Tuning an antibody Fv against a DUF4440 protein

The target is a DUF4440 domain-containing protein from Gammaproteobacteria: MHTSLKKKLVELELYLLKADVRVSVQDLDQLIHDDFLEFGGSGISFGKKEVLKQLPREKCPEFSATAFELRHLSCDVAQLVYRATMKKPGEFITRYSLRSSLWRKSQGRWQMIFHQGTPCEPF

The starting Fv, numbered sequentially along each chain (H: marks heavy, L: light, and target residues have no prefix): VH: EVQLVQSGAEVKKPGESLKISCKGSGYTFINFWLGWVRQMPGKGLEWMGDILPYNSETTYSEKFKVQVTISADKSISTAYLQWSSLKASDTAMYYCARYPGENSPNPEDQSEYWGQGTLVTVSS VL: DIVMTQTPLSLSVTPGQPASISCRSSQSVVFDYGNTWLHWYLQKPGQSPQLLIYKVSNRASGVPDRFSGSGSGTDFTLKISRVEAEDVGVYYCSQDVLGKETFGQGTKVEIK

Predicted complex (target, then binder):
């Protein structure tokens, strides 16, 4: 069960990084909890409304995500932590970060309720 | 072939109600935010707010959030801007605009489109 | 709200000469890791506004290459390398970095 949940949430996390998902308000609505909160790497804070408004209007960066670890916090709440790289279209600079996402299950469905990326040195 | 067609010009008196419309065609209406912009005679552009028709989520400019109501009817691909009681200071041109979906594989989704404008005149 | 300040507010240009319009934001319009949500519009007489430049320097479809945008942080510039008669109108900068759009006051460009 633990390994199965990790695989499931990693797939959902990576799904949110796909360009066709990030342009789909239906897909985003299904994966993002209404109480979603993100602390961005530049120190801004935003919620689901901003995700639904901004992600479709932004070219999708090249992401890679590795070294996933799942932490069970309760039967309905799990935390994914991992390492990520991001490269914006047309730029040479690769940005490195440590990522944390909280996922919450309600009515048989997992939704992301929190995300934070912390800039870090290359790995 | 994306089009935003707004309802016709209105001449009203202070205190009357009004609901103007913006009909979107040539794209999947519920997938895009649609905004309203006011331009008073001889003045600049003022963003009033927007709506995502998928779930009727709205964002209002602080200036306008108690002045107007933004709504949509996704069954007829139409957004609305509504006043319960017009004032003379509401005399302006009102534009709707569809935000782009820059990541869409469809080129027509990647552009911003504007309606032709609805002139609202409020005078005694 | 983020205040956008344009200078000049009016510009009279000889055809074929360059023009430059400045826009300053009251705070950063950078979203997360360097996406800058600063745009330029042209409203020709009697027409709806049209997008010229989005995200600082990207020309919208159909916009001639004599229009260019630049800048960073809170200071941005629209340049027209050779002004033509069809470029007459009011130019607006705008930002919507957190989904609440604000426009500059506009710069009226006329041919002299």
């Amino acid at each position: 069960m633990h390994t199965s949940l990790k695989k499931k949430l990693v797939e959902l996390e990576l799904y949110l990084l796909k360009a066709d998902v990030r342009v789909s308000v239906q897909d985003l609505d299904q994966l993002i909890h209404d109480d979603f909160l993100e602390f961005g790497g530049s120190g801004i804070s935003f919620g689901k409304k901003e995700v639904l408004k901004q992600l479709p209007r932004e070219k999708c960066p090249e992401f890679s995500a590795t070294a996933f670890e799942l932490r069970h916090l309760s039967c309905d709440v799990a935390q994914l932590v991992y390492r990520a790289t991001m490269k914006k279209p047309g730029e040479f600079i690769t940005r490195y970060s440590l990522r944390s996402s909280l996922w919450r299950k309600s009515q048989g469905r997992w939704q992301m309720i929190f995300h934070q990326g912390t800039p870090c040195e290359p790995f | 072939e994306v089009q935003l067609v707004q309802s016709g010009a209105e001449v009203k008196k202070p205190g009357e109600s009004l609901k103007i419309s913006c009909k979107g065609s040539g794209y999947t209406f519920i997938n895009f935010w649609l905004g309203w912009v006011r331009q008073m005679p001889g003045k600049g552009l003022e963003w009033m707010g927007d709506i995502l028709p998928y779930n009727s989520e709205t964002t209002y400019s602080e200036k306008f959030k108690v002045q107007v109501t933004i709504s949509a009817d996704k069954s007829i691909s139409t957004a609305y801007l509504q006043w319960s009681s017009l004032k003379a200071s509401d005399t302006a041109m009102y534009y709707c605009a569809r935000y782009p979906g820059e990541n869409s594989p469809n080129p027509e989704d990647q552009s911003e489109y504007w309606g032709q404008g609805t002139l609202v005149t409020v005078s005694s | 709200d983020i205040v956008m300040t344009q200078t000049p507010l009016s510009l009279s240009v000889t055809p074929g000469q360059p023009a430059s319009i400045s826009c300053r934001s009251s705070q950063s319009v950078v979203f997360d890791y360097g996406n800058t949500w600063l745009h330029w519009y042209l409203q020709k007489p009697g027409q709806s506004p049209q997008l010229l430049i989005y995200k600082v320097s990207n020309r919208a479809s159909g916009v001639p290459d004599r229009f260019s945008g630049s800048g960073s942080g809170t200071d941005f510039t629209l340049k027209i390398s050779r002004v033509e008669a069809e470029d007459v109108g009011v130019y607006y900068c705008s930002q919507d970095v957190l989904g609440k759009e604000t426009f500059g006051q506009g710069t009226k460009v006329e041919i002299k």

Every structure and outcome here is computed, and none comes from a measurement.

1. Is binding lost with H:N103->Y? Result: Yes, predicted binding declines. This CDR-H3 asparagine rests against V23, K59 and C60 and hydrogen-bonds to the backbone of L55, E58 and C60. Tyrosine cannot be placed reliably, and its ring may be too bulky so near the target's main chain. The starting design remains the template, meaning the best design so far.

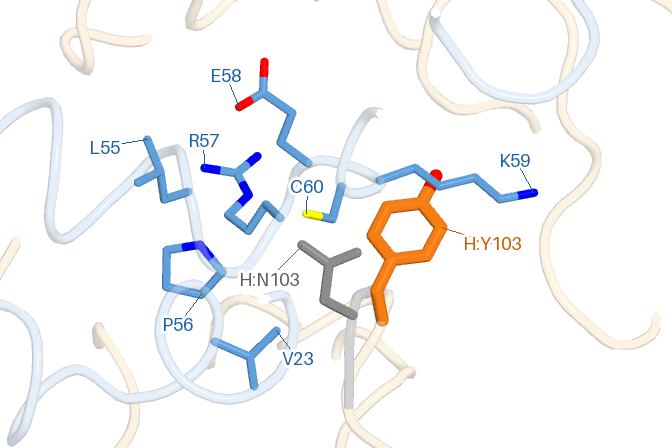
H:N103->Y near V23 and L55 through C60, with the old side chain gray, the new one orange and target residues blue. In every panel, a dashed line is a polar contact in that particular model; some don't hold up in repeat predictions, and the text doesn't count them.

2. L:D32->N: good idea or bad idea for binding? Result: Good idea, predicted affinity rises sharply. The CDR-L1 aspartate hydrogen-bonds to the G41 backbone but sits close to E38, another negative charge. Asparagine lies against F46 instead, while neighboring L:Y33 loses contact with G41 and R95. The likely benefit is that a similarly sized, neutral amide ends the repulsion. This becomes the template.

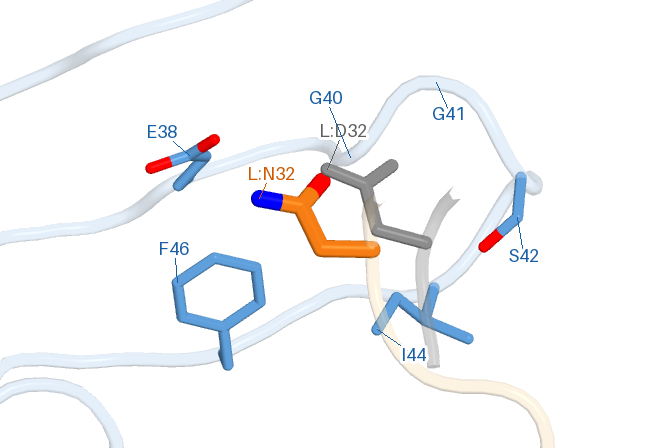
L:D32->N beside target residues E38, G41 and F46.

3. Does H:L52->F/L:G34->A/L:D96->Y reduce affinity for the target? Result: Yes, modelled affinity falls steeply. In the template, H:L52 meets the target's V25 and L52, L:G34 grazes K88, and L:D96 in CDR-L3 forms a salt bridge with R57. The variant's pose is uncertain. Tyrosine cannot replace that charge pair, a plausible cost, though any of the mutations could contribute.

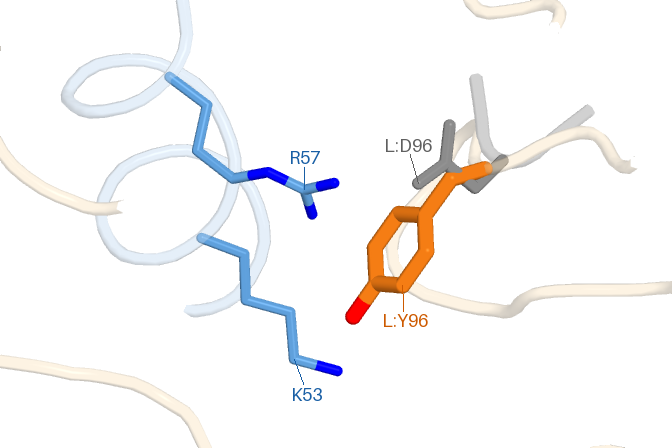
L:D96->Y with target residues K53 and R57.

4. If L:G99->K is the only difference from the template, does binding stay the same? Result: No, it is predicted to decrease greatly. Lysine keeps this CDR-L3 glycine's backbone hydrogen bond to K53 and adds contact with E50, while H:T59 loses its bond to K53. A positive charge beside the target's own lysine may outweigh the added contact.

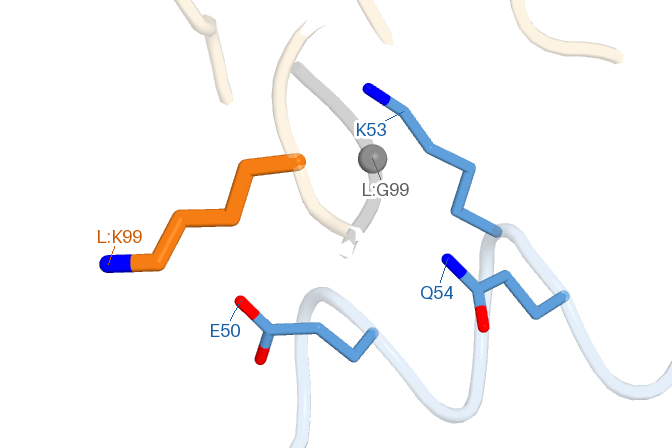
L:G99->K among target residues E50, K53 and Q54.

5. Is the L:L98->S variant a stronger binder than the template? Result: No, it is computed to be much weaker. This CDR-L3 leucine only brushes I44, S45, E50 and Q54, and serine has no dependable placement. Such light contacts do not explain so large a loss.

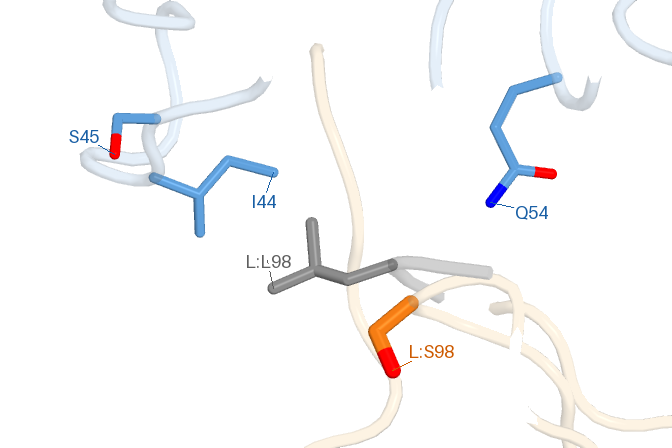
L:L98->S near target residues I44, S45 and Q54.

6. Is binding lost with H:W33->M/L:N32->F/L:N35->R? Result: Yes, predicted binding declines severely. H:W33 in CDR-H1 lies against the target's K49, L52 and K53 and hydrogen-bonds to that leucine's backbone. In CDR-L1, L:N32 touches F46 and L:N35 bonds to E58. The new arrangement is unresolved. Methionine lacks tryptophan's broad face and ring NH, which may be part of the cost.

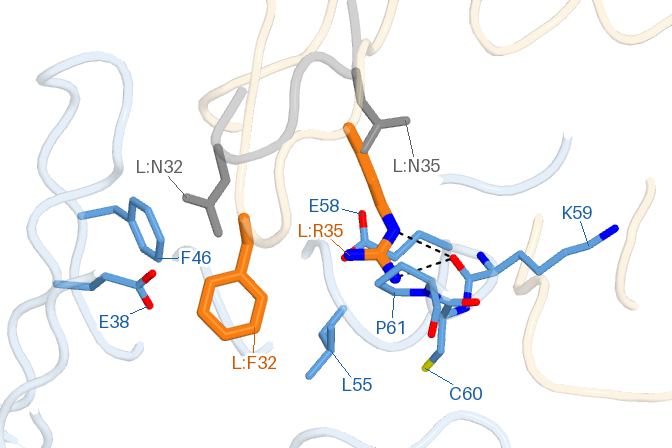
L:N32->F/L:N35->R with target residues including E38, F46 and E58.

7. H:E102->T: good idea or bad idea for binding? Result: Bad idea; modelled binding drops. Both residues at this CDR-H3 position touch R57 and make a backbone-to-backbone hydrogen bond with P56. Threonine also meets K59 and bonds to the R57 backbone, so lost contacts are not the explanation. Perhaps glutamate's negative charge better suits these basic neighbors.

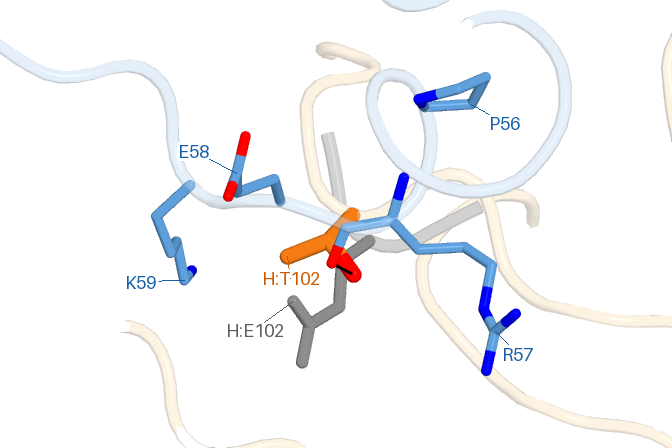
H:E102->T alongside target residues P56 through K59.

8. Does H:N103->K/L:F31->N/L:W37->L reduce affinity? Result: Yes, a large decrease is predicted. In the template, L:F31 in CDR-L1 covers I44, F46 and Q54, and framework residue L:W37 leans on Q54 and R57. No trustworthy pose emerges for the variant. Removing both aromatics probably costs packing, and lysine may crowd the backbone that H:N103 contacts, but these effects cannot be separated.

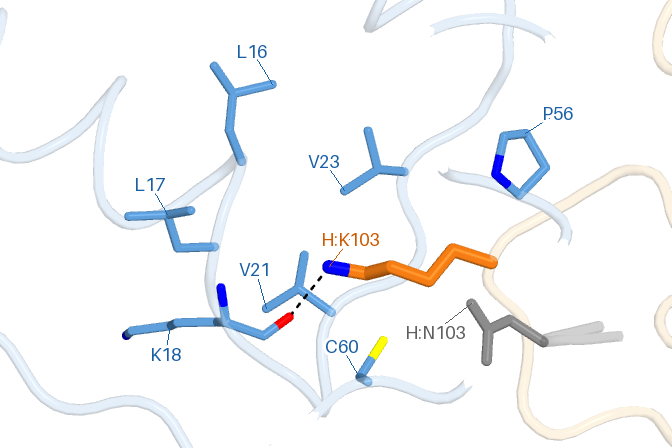
H:N103->K with target residues including V21, V23, P56 and C60.

9. With only H:W33->L/H:N103->R/L:W37->R changed, does binding stay the same? Result: No, it is expected to fall substantially. H:L33 touches K53 and R57 but gives up the tryptophan's hold on the target's K49 and L52. H:R103 still bonds to the L55 backbone, but no longer to P56, E58 or C60. L:R37 gains a salt bridge with E58 while sitting near positive R57. The heavy-chain changes may dominate, though none is isolated here.

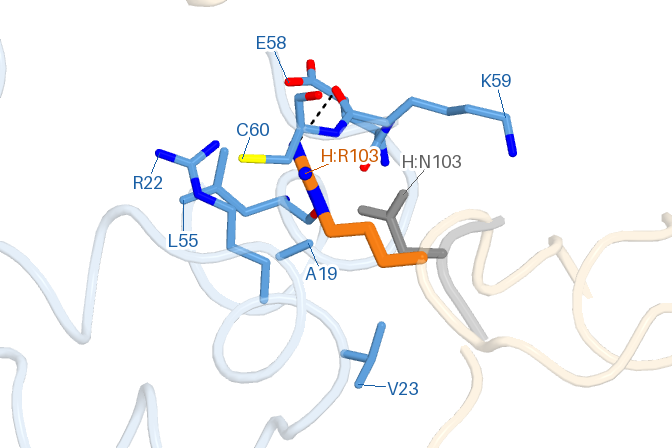
H:N103->R near target residues V23, L55 and C60.

10. Is H:Y54->R/L:Y33->Q/L:N35->A a stronger binder than the template? Result: No, far weaker in the prediction. H:Y54 in CDR-H2 lies along V25, Q26 and D29, hydrogen-bonding to D29. L:Y33 nestles against F63, M86 and R99, and L:N35 bonds to E58. Where the replacements sit is unclear, but losing both rings and the amide plausibly sacrifices packing and polar contacts together.

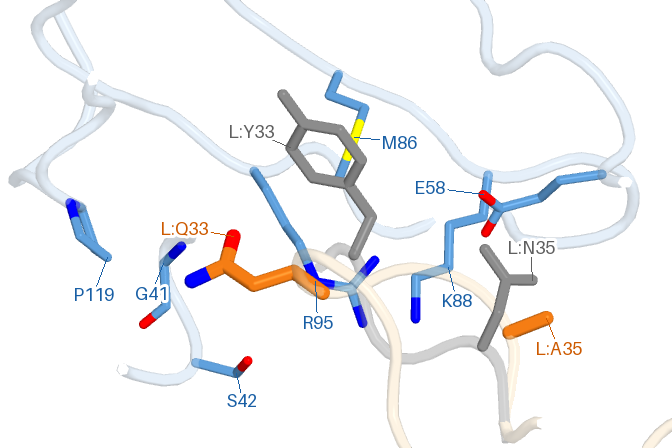
L:Y33->Q/L:N35->A with target residues including E58, M86 and K88.

11. Is binding lost with H:P100->W/L:H39->E/L:L98->Q? Result: Yes, computed binding declines steeply. H:P100 in CDR-H3 and framework residue L:H39 only skim R57, and L:L98 also makes little contact. With no reliable new pose, the contacts leave this unexplained. These residues might instead support the shape of the binding loops.

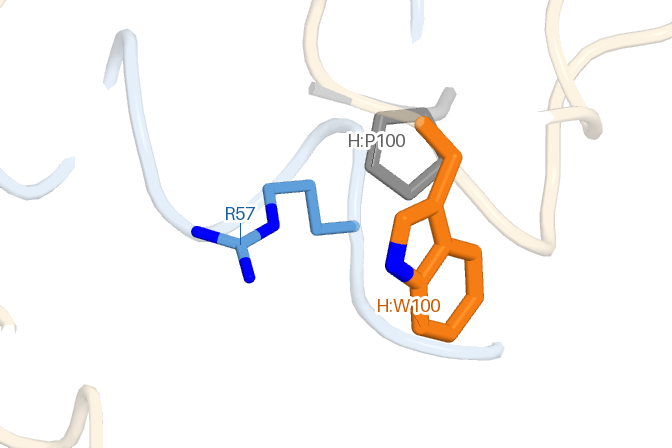
H:P100->W beside target residue R57, with the variant laid onto the template's pose.

12. H:D50->E/L:Y33->H/L:G99->A: good idea or bad idea? Result: Bad idea; predicted binding drops. H:E50 preserves the CDR-H2 salt bridge with K53, and L:A99 adds a backbone hydrogen bond to the target's E50. The smaller ring of L:H33 keeps M86 but trades F63 and R99 for E58 and P61. Elsewhere, H:W33 leaves K49 and H:Y54 loses its bond to D29, suggesting that modest substitutions together can unsettle other contacts.

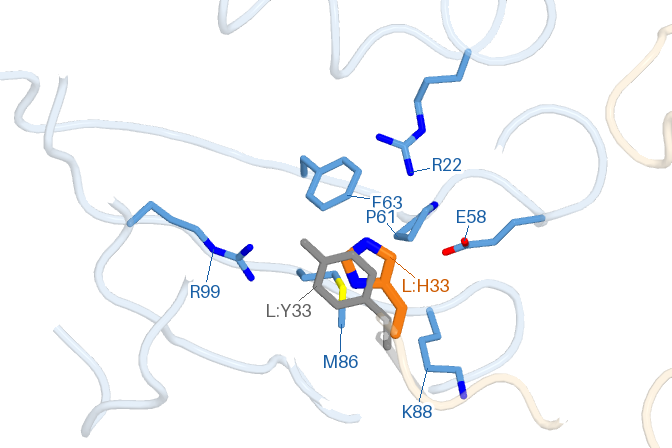
L:Y33->H among target residues E58, P61, F63, M86 and R99.

13. Does H:N103->G reduce affinity? Result: No, modelled affinity increases. Glycine keeps the backbone-to-backbone hydrogen bond with P56 but sheds the asparagine's packing on V23 and K59 and its bonds to L55, E58 and C60. Contacts alone do not account for the gain. Glycine may let CDR-H3 settle with less strain, consistent with the setbacks in variants carrying larger residues here. This is the new template.

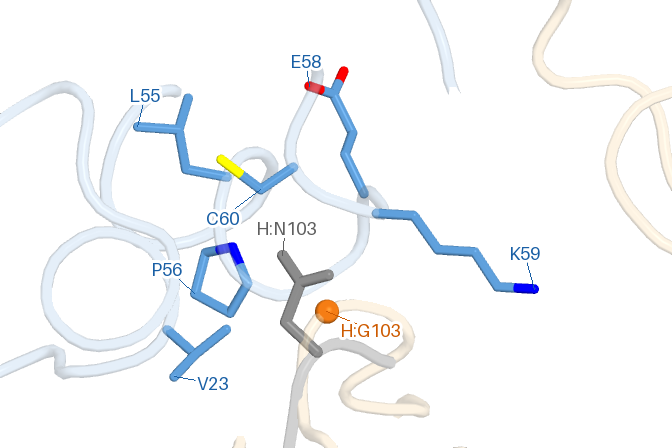
H:N103->G near target residues V23, P56, K59 and C60.

14. If H:D50->Y/H:E102->R/L:Y33->L is all that changes, does binding hold? Result: No, it is predicted to decrease greatly. H:Y50 hardly reaches K53, and the salt bridge is gone. H:R102 retains the backbone bond with P56 but stops touching R57 and E58, while L:L33 keeps M86 and loses F63. Removing acidic partners from a basic surface is a likely contributor.

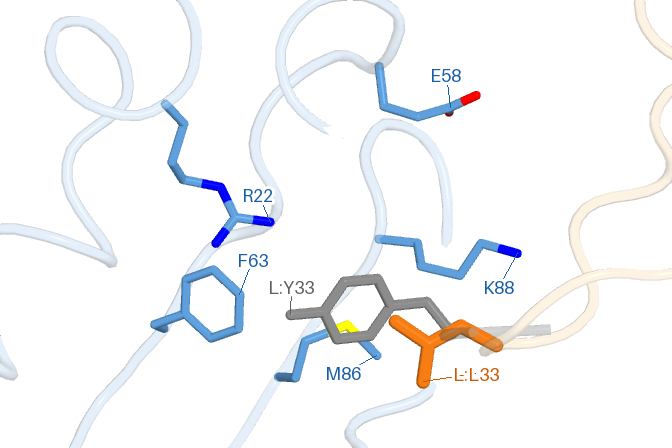
L:Y33->L with target residues F63, M86 and K88.

15. Is H:G101->Q/L:W37->R/L:G99->L a stronger binder than the template? Result: Yes, it is computed to be stronger. H:Q101 in CDR-H3 rests on P56, which glycine scarcely reaches. Where tryptophan offers packing, L:R37 hydrogen-bonds to Q54 and forms a salt bridge with E58, despite nearby R57. L:L99 keeps the backbone bond to K53 and meets K49 and E50 without adding a positive charge. H:N31 also engages V23 and V25, though some contacts elsewhere lapse. No single mutation can take the credit, and all are carried forward.

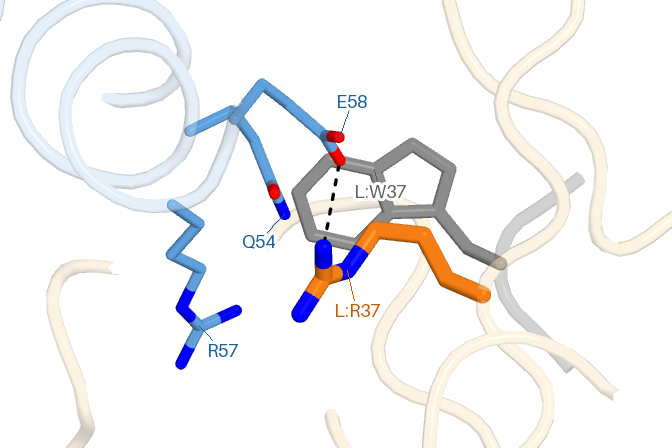
L:W37->R beside target residues Q54, R57 and E58.

The best design overall carries H:G101->Q/H:N103->G/L:D32->N/L:W37->R/L:G99->L and is predicted to bind far better than the start: VH: EVQLVQSGAEVKKPGESLKISCKGSGYTFINFWLGWVRQMPGKGLEWMGDILPYNSETTYSEKFKVQVTISADKSISTAYLQWSSLKASDTAMYYCARYPQEGSPNPEDQSEYWGQGTLVTVSS VL: DIVMTQTPLSLSVTPGQPASISCRSSQSVVFNYGNTRLHWYLQKPGQSPQLLIYKVSNRASGVPDRFSGSGSGTDFTLKISRVEAEDVGVYYCSQDVLLKETFGQGTKVEIK

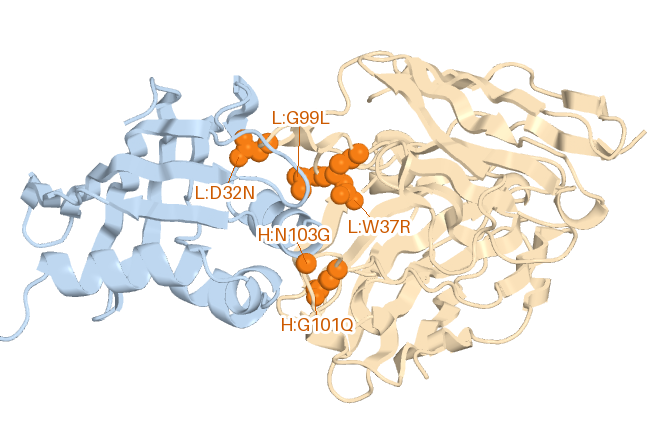
The final complex, with the target pale blue, the binder pale orange and side chains that differ from the start as orange spheres.

What does this target want? The predictions favor acidic side chains facing its basic helical residues: H:E57 at K49, H:D50 at K53 and L:D96 at R57, with glutamate also preferred at H:102. Near acidic E38, they prefer a neutral amide at L:32. Aromatics at H:W33, H:Y54, L:F31 and L:Y33 supply much of the modelled packing, although their replacements appear only alongside other mutations.

The predictions also favor glycine at H:103 and leucine at L:98, and they support H:Q101, L:R37 and L:L99 as a set. They argue against bulk at H:103, a negative charge at L:32, lysine at L:99, and combinations that strip away the salt bridges to K53 or R57.